Q: The target is a YdhG-like domain-containing protein: MQSKATTPDQYINELPEERKEAVSKIRETILNNIPTGFTETMSYGMLGYVVPHTLYADGYHCDPKLPLPFMNVASQKNFIALYHSGIYADPDLLNWFTTEYPKHCKRKLDMGKSCIRFKKLDDIPYELIGELATKMTVQQWIDLYEKNTKK

The starting binder is a nanobody, numbered sequentially along its chain: EVQLLESGGGEVQPGGSLRLSCAASGFTVSENDMSWYRQAPGKQREWVSTILFDGMTFYAESVKGRFTISRDNAKNTLYLQMSSLRAEDTAVYYCARSNGGFFLLRDANAVDVWGQGTLVTVKP

How does it sit on the target?

A: The predictions give it no reliable placement. Every structure and every effect on binding discussed here is computed, not measured.

Q: The first variant puts Gly100Phe, Gly101Tyr and Phe103Leu into the binder's CDR3 loop. How does it stack up against its parent, the best design so far?

A: Behind it in predicted binding. Neither has a dependable pose, so contacts cannot explain why.

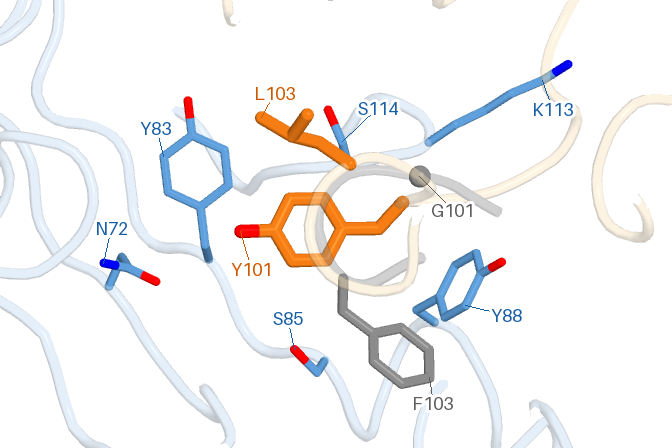
Phe103Leu and Gly101Tyr near target Tyr83, Ser85 and Lys113, with the parent laid onto the new pose, old side chains gray, new ones orange and target residues blue. Dashes in these pictures mark polar contacts in a single prediction; the text goes by what most predictions agree on, which may be fewer bonds.

Q: Does Phe103Asn alone make the starting design a weaker binder?

A: Yes, it is predicted to be weaker. The placement stays uncertain, leaving no structural explanation.

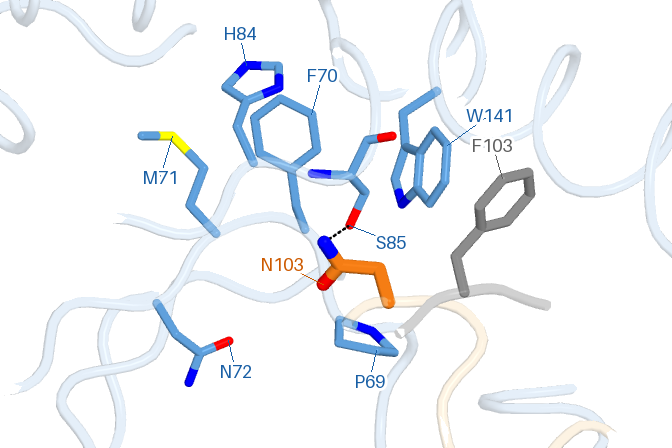
Phe103Asn with target Pro69, Ser85 and Trp141.

Q: Next door, does Leu104Gly weaken or strengthen binding?

A: Neither; computed binding holds about steady, still without a settled pose. The starting design remains the parent.

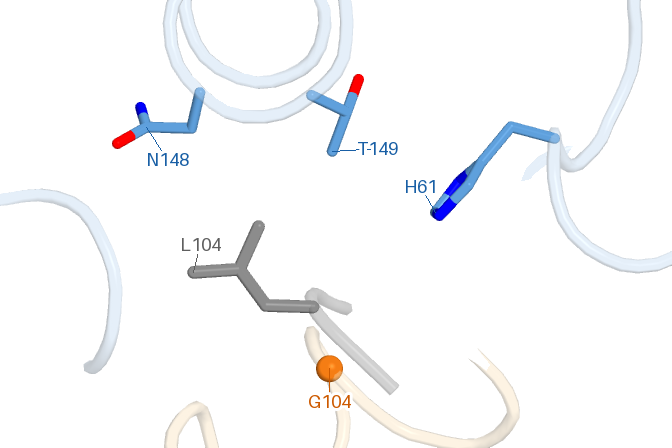
Leu104Gly with target His61, Asn148 and Thr149.

Q: In CDR2, binder Phe53 likewise has no assignable contacts. Does Phe53Asp hurt binding?

A: No, it is predicted to help greatly, and this variant becomes the parent. In a now well-defined pose, Asp53 forms a salt bridge with target Arg117, hydrogen-bonds to the backbone of target Lys113, and rests against that residue and Gly112. A small acid probably suits this basic patch, making polar links that a phenyl ring cannot.

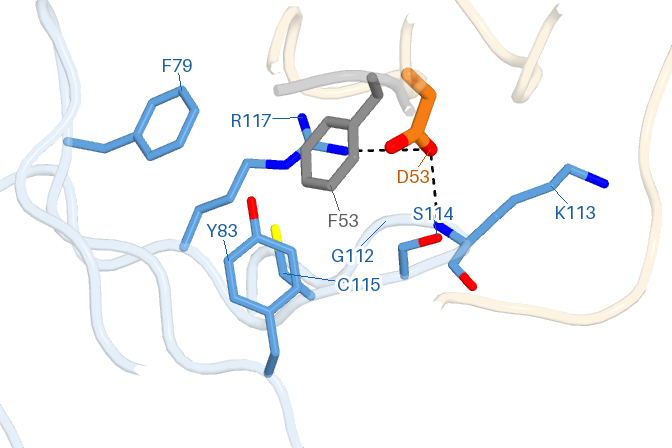
Phe53Asp with target Gly112, Lys113 and Arg117.

Q: Binder Asp54 hydrogen-bonds to target Tyr83, binder Phe102 lies against target Tyr44, Met46, Asn72 and Tyr83, and binder Asp107 hydrogen-bonds to target His61. Is binding lost with Asp54Tyr, Phe102Val and Asp107Ser?

A: Yes, predicted binding declines sharply. The pose shifts: Tyr54 lies by target Met1, Tyr44 and Gln76, Val102 meets target Tyr60 and Pro69, and Ser107 has no lasting partner. The new contacts apparently cannot replace the old, though no single substitution can be blamed.

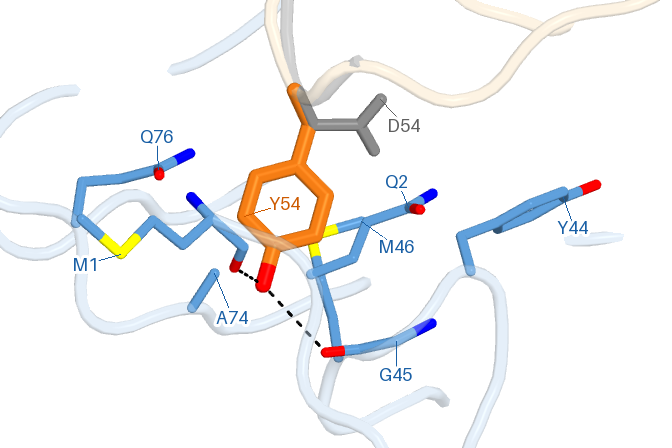
Asp54Tyr with target Met1, Tyr44, Gly45 and Gln76, the parent laid onto the new pose.

Q: In CDR1, Asp33 hydrogen-bonds to target Ser114. In CDR2, Phe58 touches target Gln2, Tyr44 and Met46, while Asn109 in CDR3 has no steady partner. What follows from Asp33Ile, Phe58Leu and Asn109Arg?

A: Improvement, by prediction, and all three carry forward. Ile33 leans on target Lys113, Leu58 keeps target Tyr44, and Arg109 hydrogen-bonds to the backbone of target Thr149. Binder Asp53 also gains hydrogen bonds to target Ser114. Both the added packing and the new polar links may contribute.

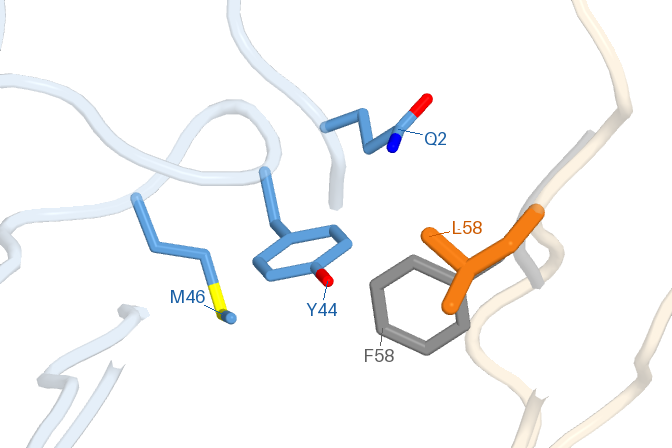
Phe58Leu with target Gln2, Tyr44 and Met46.

Q: Binder Gly101 grazes target Lys113, and binder Leu105 grazes target Tyr60. Between them, Phe102 sits against target Tyr44, Met46 and Tyr83. How does a variant with Gly101Leu, Phe102Gly and Leu105Asp compare with the parent?

A: Far behind it in modelled binding. Leu101 reaches target Ala89 and Asp105 stays peripheral, but Gly102 holds nothing. Stripping the ring from that largely hydrophobic patch is the likeliest cost, although it is not isolated here.

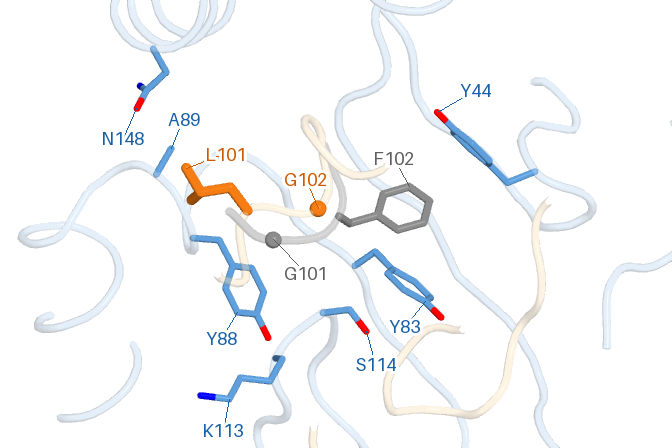
Phe102Gly and Gly101Leu with target Tyr44, Tyr83, Ala89 and Lys113.

Q: Leu52 in CDR2 nestles against target Tyr83 and Ser114. Does Leu52Tyr make a weaker binder?

A: Yes, much weaker, the predictions say. Tyr52 keeps target Ser114 but loses target Tyr83, suggesting that the bulkier ring fits this spot poorly.

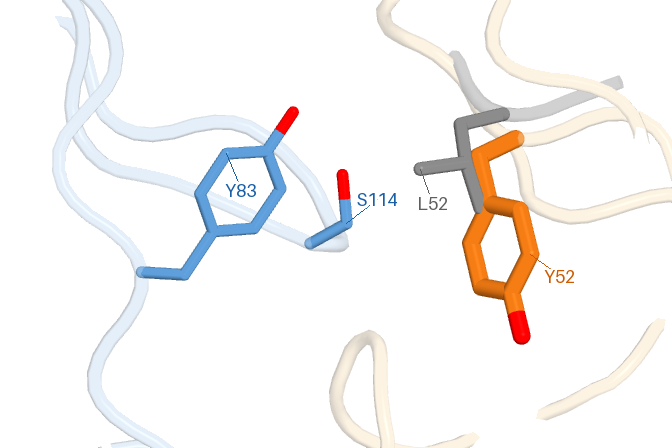
Leu52Tyr with target Tyr83 and Ser114.

Q: Binder Ile33 touches target Lys113. Binder Asp54 meets target Phe79, Cys115 and Tyr83, and Arg106 in CDR3 forms a salt bridge with target Asp63. Do Ile33Asp, Asp54Trp and Arg106Ile weaken or strengthen binding?

A: They weaken computed binding greatly. Asp33 bonds to target Ser114, Trp54 lies against target Gln76 and Tyr83, and Ile106 against target Tyr60 and Cys62. That salt bridge and the hydrogen bond to target Tyr83 are gone, and binder Asp53 lets go of target Lys113. The lost polar links plausibly outweigh the new packing.

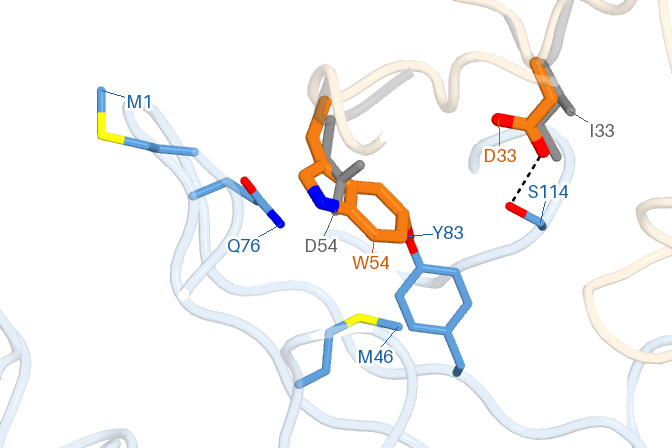
Asp54Trp and Ile33Asp with target Gln76, Tyr83 and Ser114, the parent laid onto the new pose.

Q: Binder Leu52 touches target Tyr83 and Ser114, Leu58 touches target Tyr44, and Gly101 skims target Lys113. Do Leu52Lys, Leu58Phe and Gly101Glu hurt binding?

A: Yes, they are predicted to hurt it badly. Lys52 retains only target Tyr83, and Glu101 finds no stable partner. Phe58 gains target Met46 while binder Phe102 loses it. Placing a positive charge near the target's basic patch may be costly, but the three effects cannot be separated.

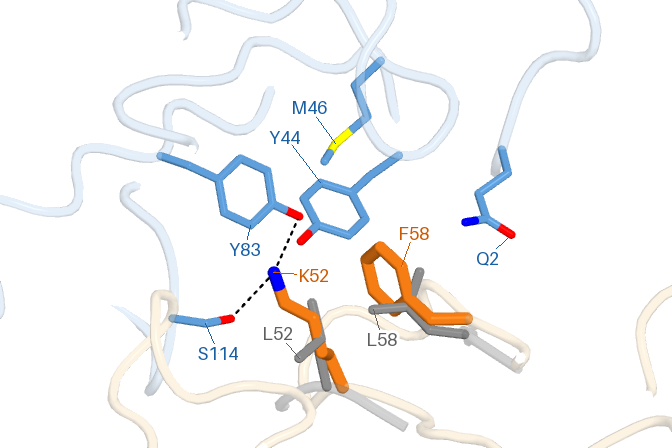
Leu58Phe and Leu52Lys with target Tyr44, Met46, Tyr83 and Ser114.

Q: Is binding lost with Leu52Ser, which shrinks that same side chain beside target Tyr83 and Ser114?

A: No, predicted binding is roughly preserved, and the parent keeps Leu52. Ser52 only brushes target Ser114, but binder Asp54 gains a hydrogen bond to that residue, and binder Thr57 gains one to target Gln2. These may offset the lost packing.

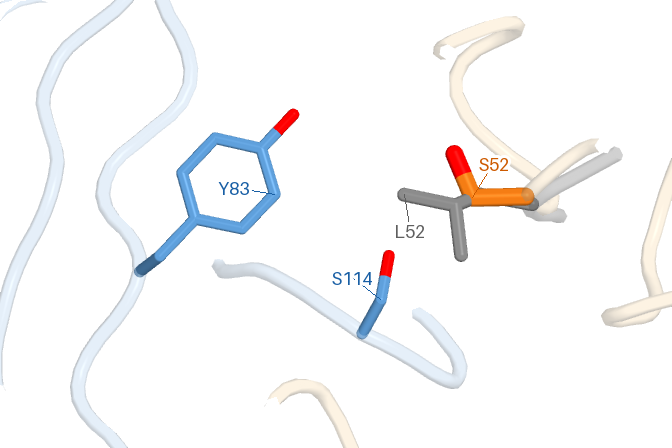
Leu52Ser with target Tyr83 and Ser114.

Q: Binder Phe103 lies against target Ser85, Ala89, Trp141, Tyr145 and Asn148, with its backbone hydrogen-bonded to target Tyr60. What verdict describes the effect of Phe103Leu alone?

A: Improvement, in computed binding, making this the new parent. Leu103 keeps the backbone bond and the target's helical Ser85, Trp141 and Tyr145, while binder Phe102 adds target Asn72 and Ser114. The smaller side chain may let the loop settle better. The first variant also carries Leu103, but with two other substitutions and on a different parent.

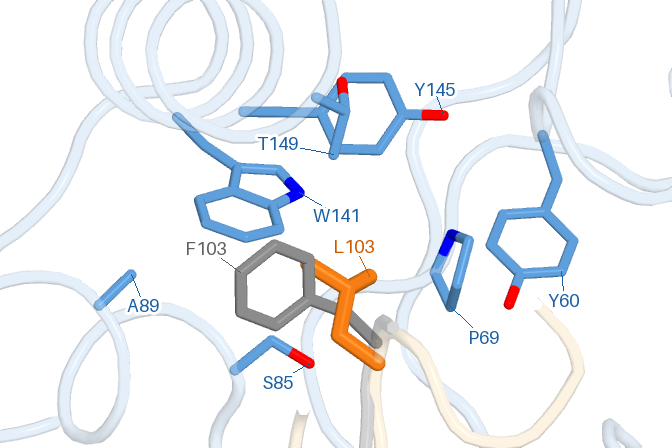
Phe103Leu with target Tyr60, Ser85, Trp141 and Tyr145.

Q: Asp107 in CDR3 hydrogen-bonds to target His61 and touches target Cys62. Where does Asp107Lys stand against the parent?

A: Far behind in predicted binding. Lys107 touches target His61 without the hydrogen bond. Binder Phe102 also loses target Met46 and Asn72, and binder Leu52 loses target Tyr83. Swapping a short acid for a long base seems to disturb packing well beyond its own position.

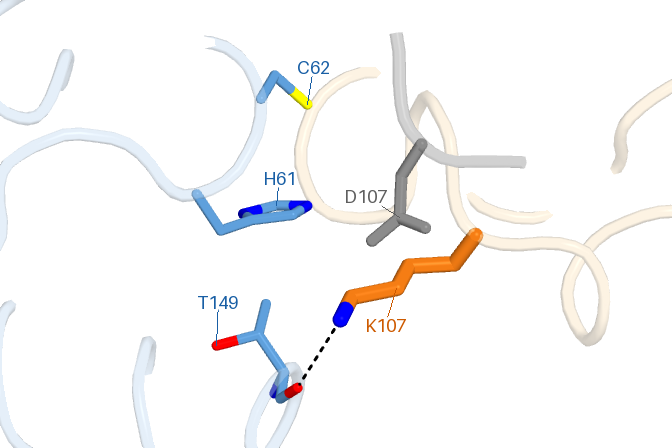
Asp107Lys with target His61, Cys62 and Thr149.

Q: Binder Ile33 rests on target Lys113. Does reverting it alone, with Ile33Asp, make a weaker binder?

A: Yes, weaker, as modelled. Asp33 hydrogen-bonds to target Ser114, while binder Asp53 loses its bonds to that residue. The two acids may compete for one partner, which isoleucine leaves free.

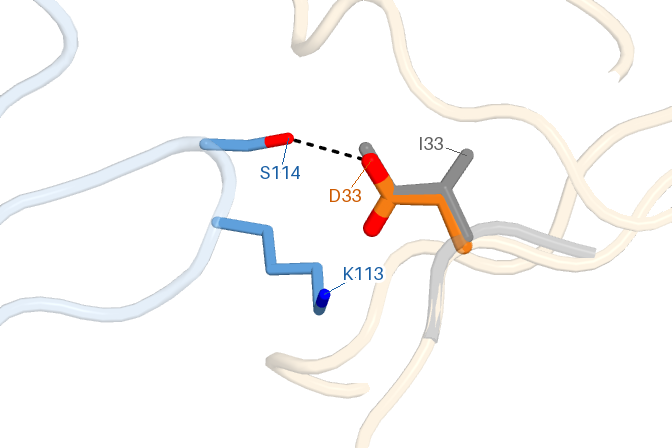
Ile33Asp with target Lys113 and Ser114.

Q: Binder Leu52 contacts target Tyr83 and Ser114, Leu58 contacts target Tyr44, and Arg106 pairs with target Asp63. Do Leu52Asp, Leu58Phe and Arg106Gln strengthen binding or weaken it?

A: They are predicted to weaken it severely. Asp52 and Phe58 make only glancing contact, and Gln106 hydrogen-bonds to target Tyr44 but gives up the salt bridge. Binder Asp54 gains a salt bridge to target Arg117 yet loses its bond to target Tyr83, and binder Asp53 loses its bonds to target Ser114. A third adjacent acid may disrupt CDR2, though any of the substitutions could contribute.

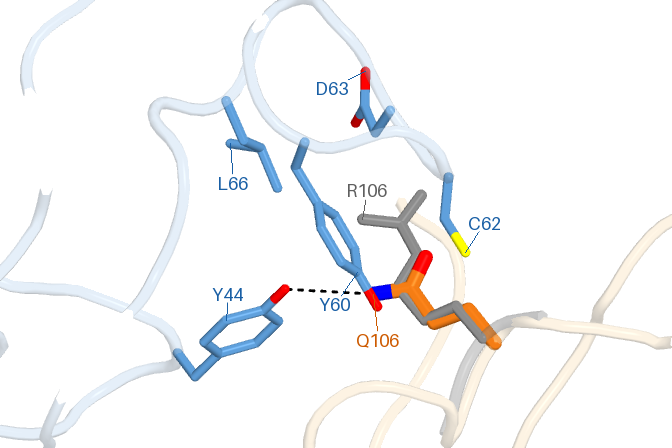
Arg106Gln with target Tyr44, Cys62 and Asp63.

Q: Which design is best overall?

A: The one carrying Asp33Ile, Phe53Asp, Phe58Leu, Phe103Leu and Asn109Arg. It has a confidently modelled interface and far better predicted binding than the start.

Its sequence is: EVQLLESGGGEVQPGGSLRLSCAASGFTVSENIMSWYRQAPGKQREWVSTILDDGMTLYAESVKGRFTISRDNAKNTLYLQMSSLRAEDTAVYYCARSNGGFLLLRDARAVDVWGQGTLVTVKP

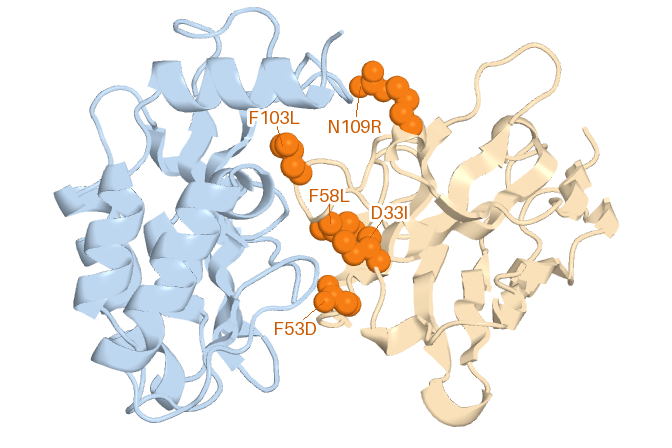
The final complex, target pale blue and binder pale orange, with side chains that differ from the start as orange spheres.

Q: What does this target want from a binder?

A: The predictions favor aspartate at binder position 53, facing target Lys113, Ser114 and Arg117, with isoleucine rather than another acid at binder position 33. In CDR3, they favor Leu103 against the target's helices and Asp107 bonded to target His61.

On evidence from combined substitutions only, they also favor binder Asp54 by target Tyr83, an aromatic Phe102 on target Tyr44, Met46 and Tyr83, and a positive Arg106 opposite target Asp63. Binder Leu58 and Arg109 appear to fit, though their separate contributions are unknown.

Binder position 52 accepts leucine or serine. The predictions disfavor tyrosine there and lysine at 107 and, less certainly, a charge at 52, bulky rings at 54 and small side chains at 102.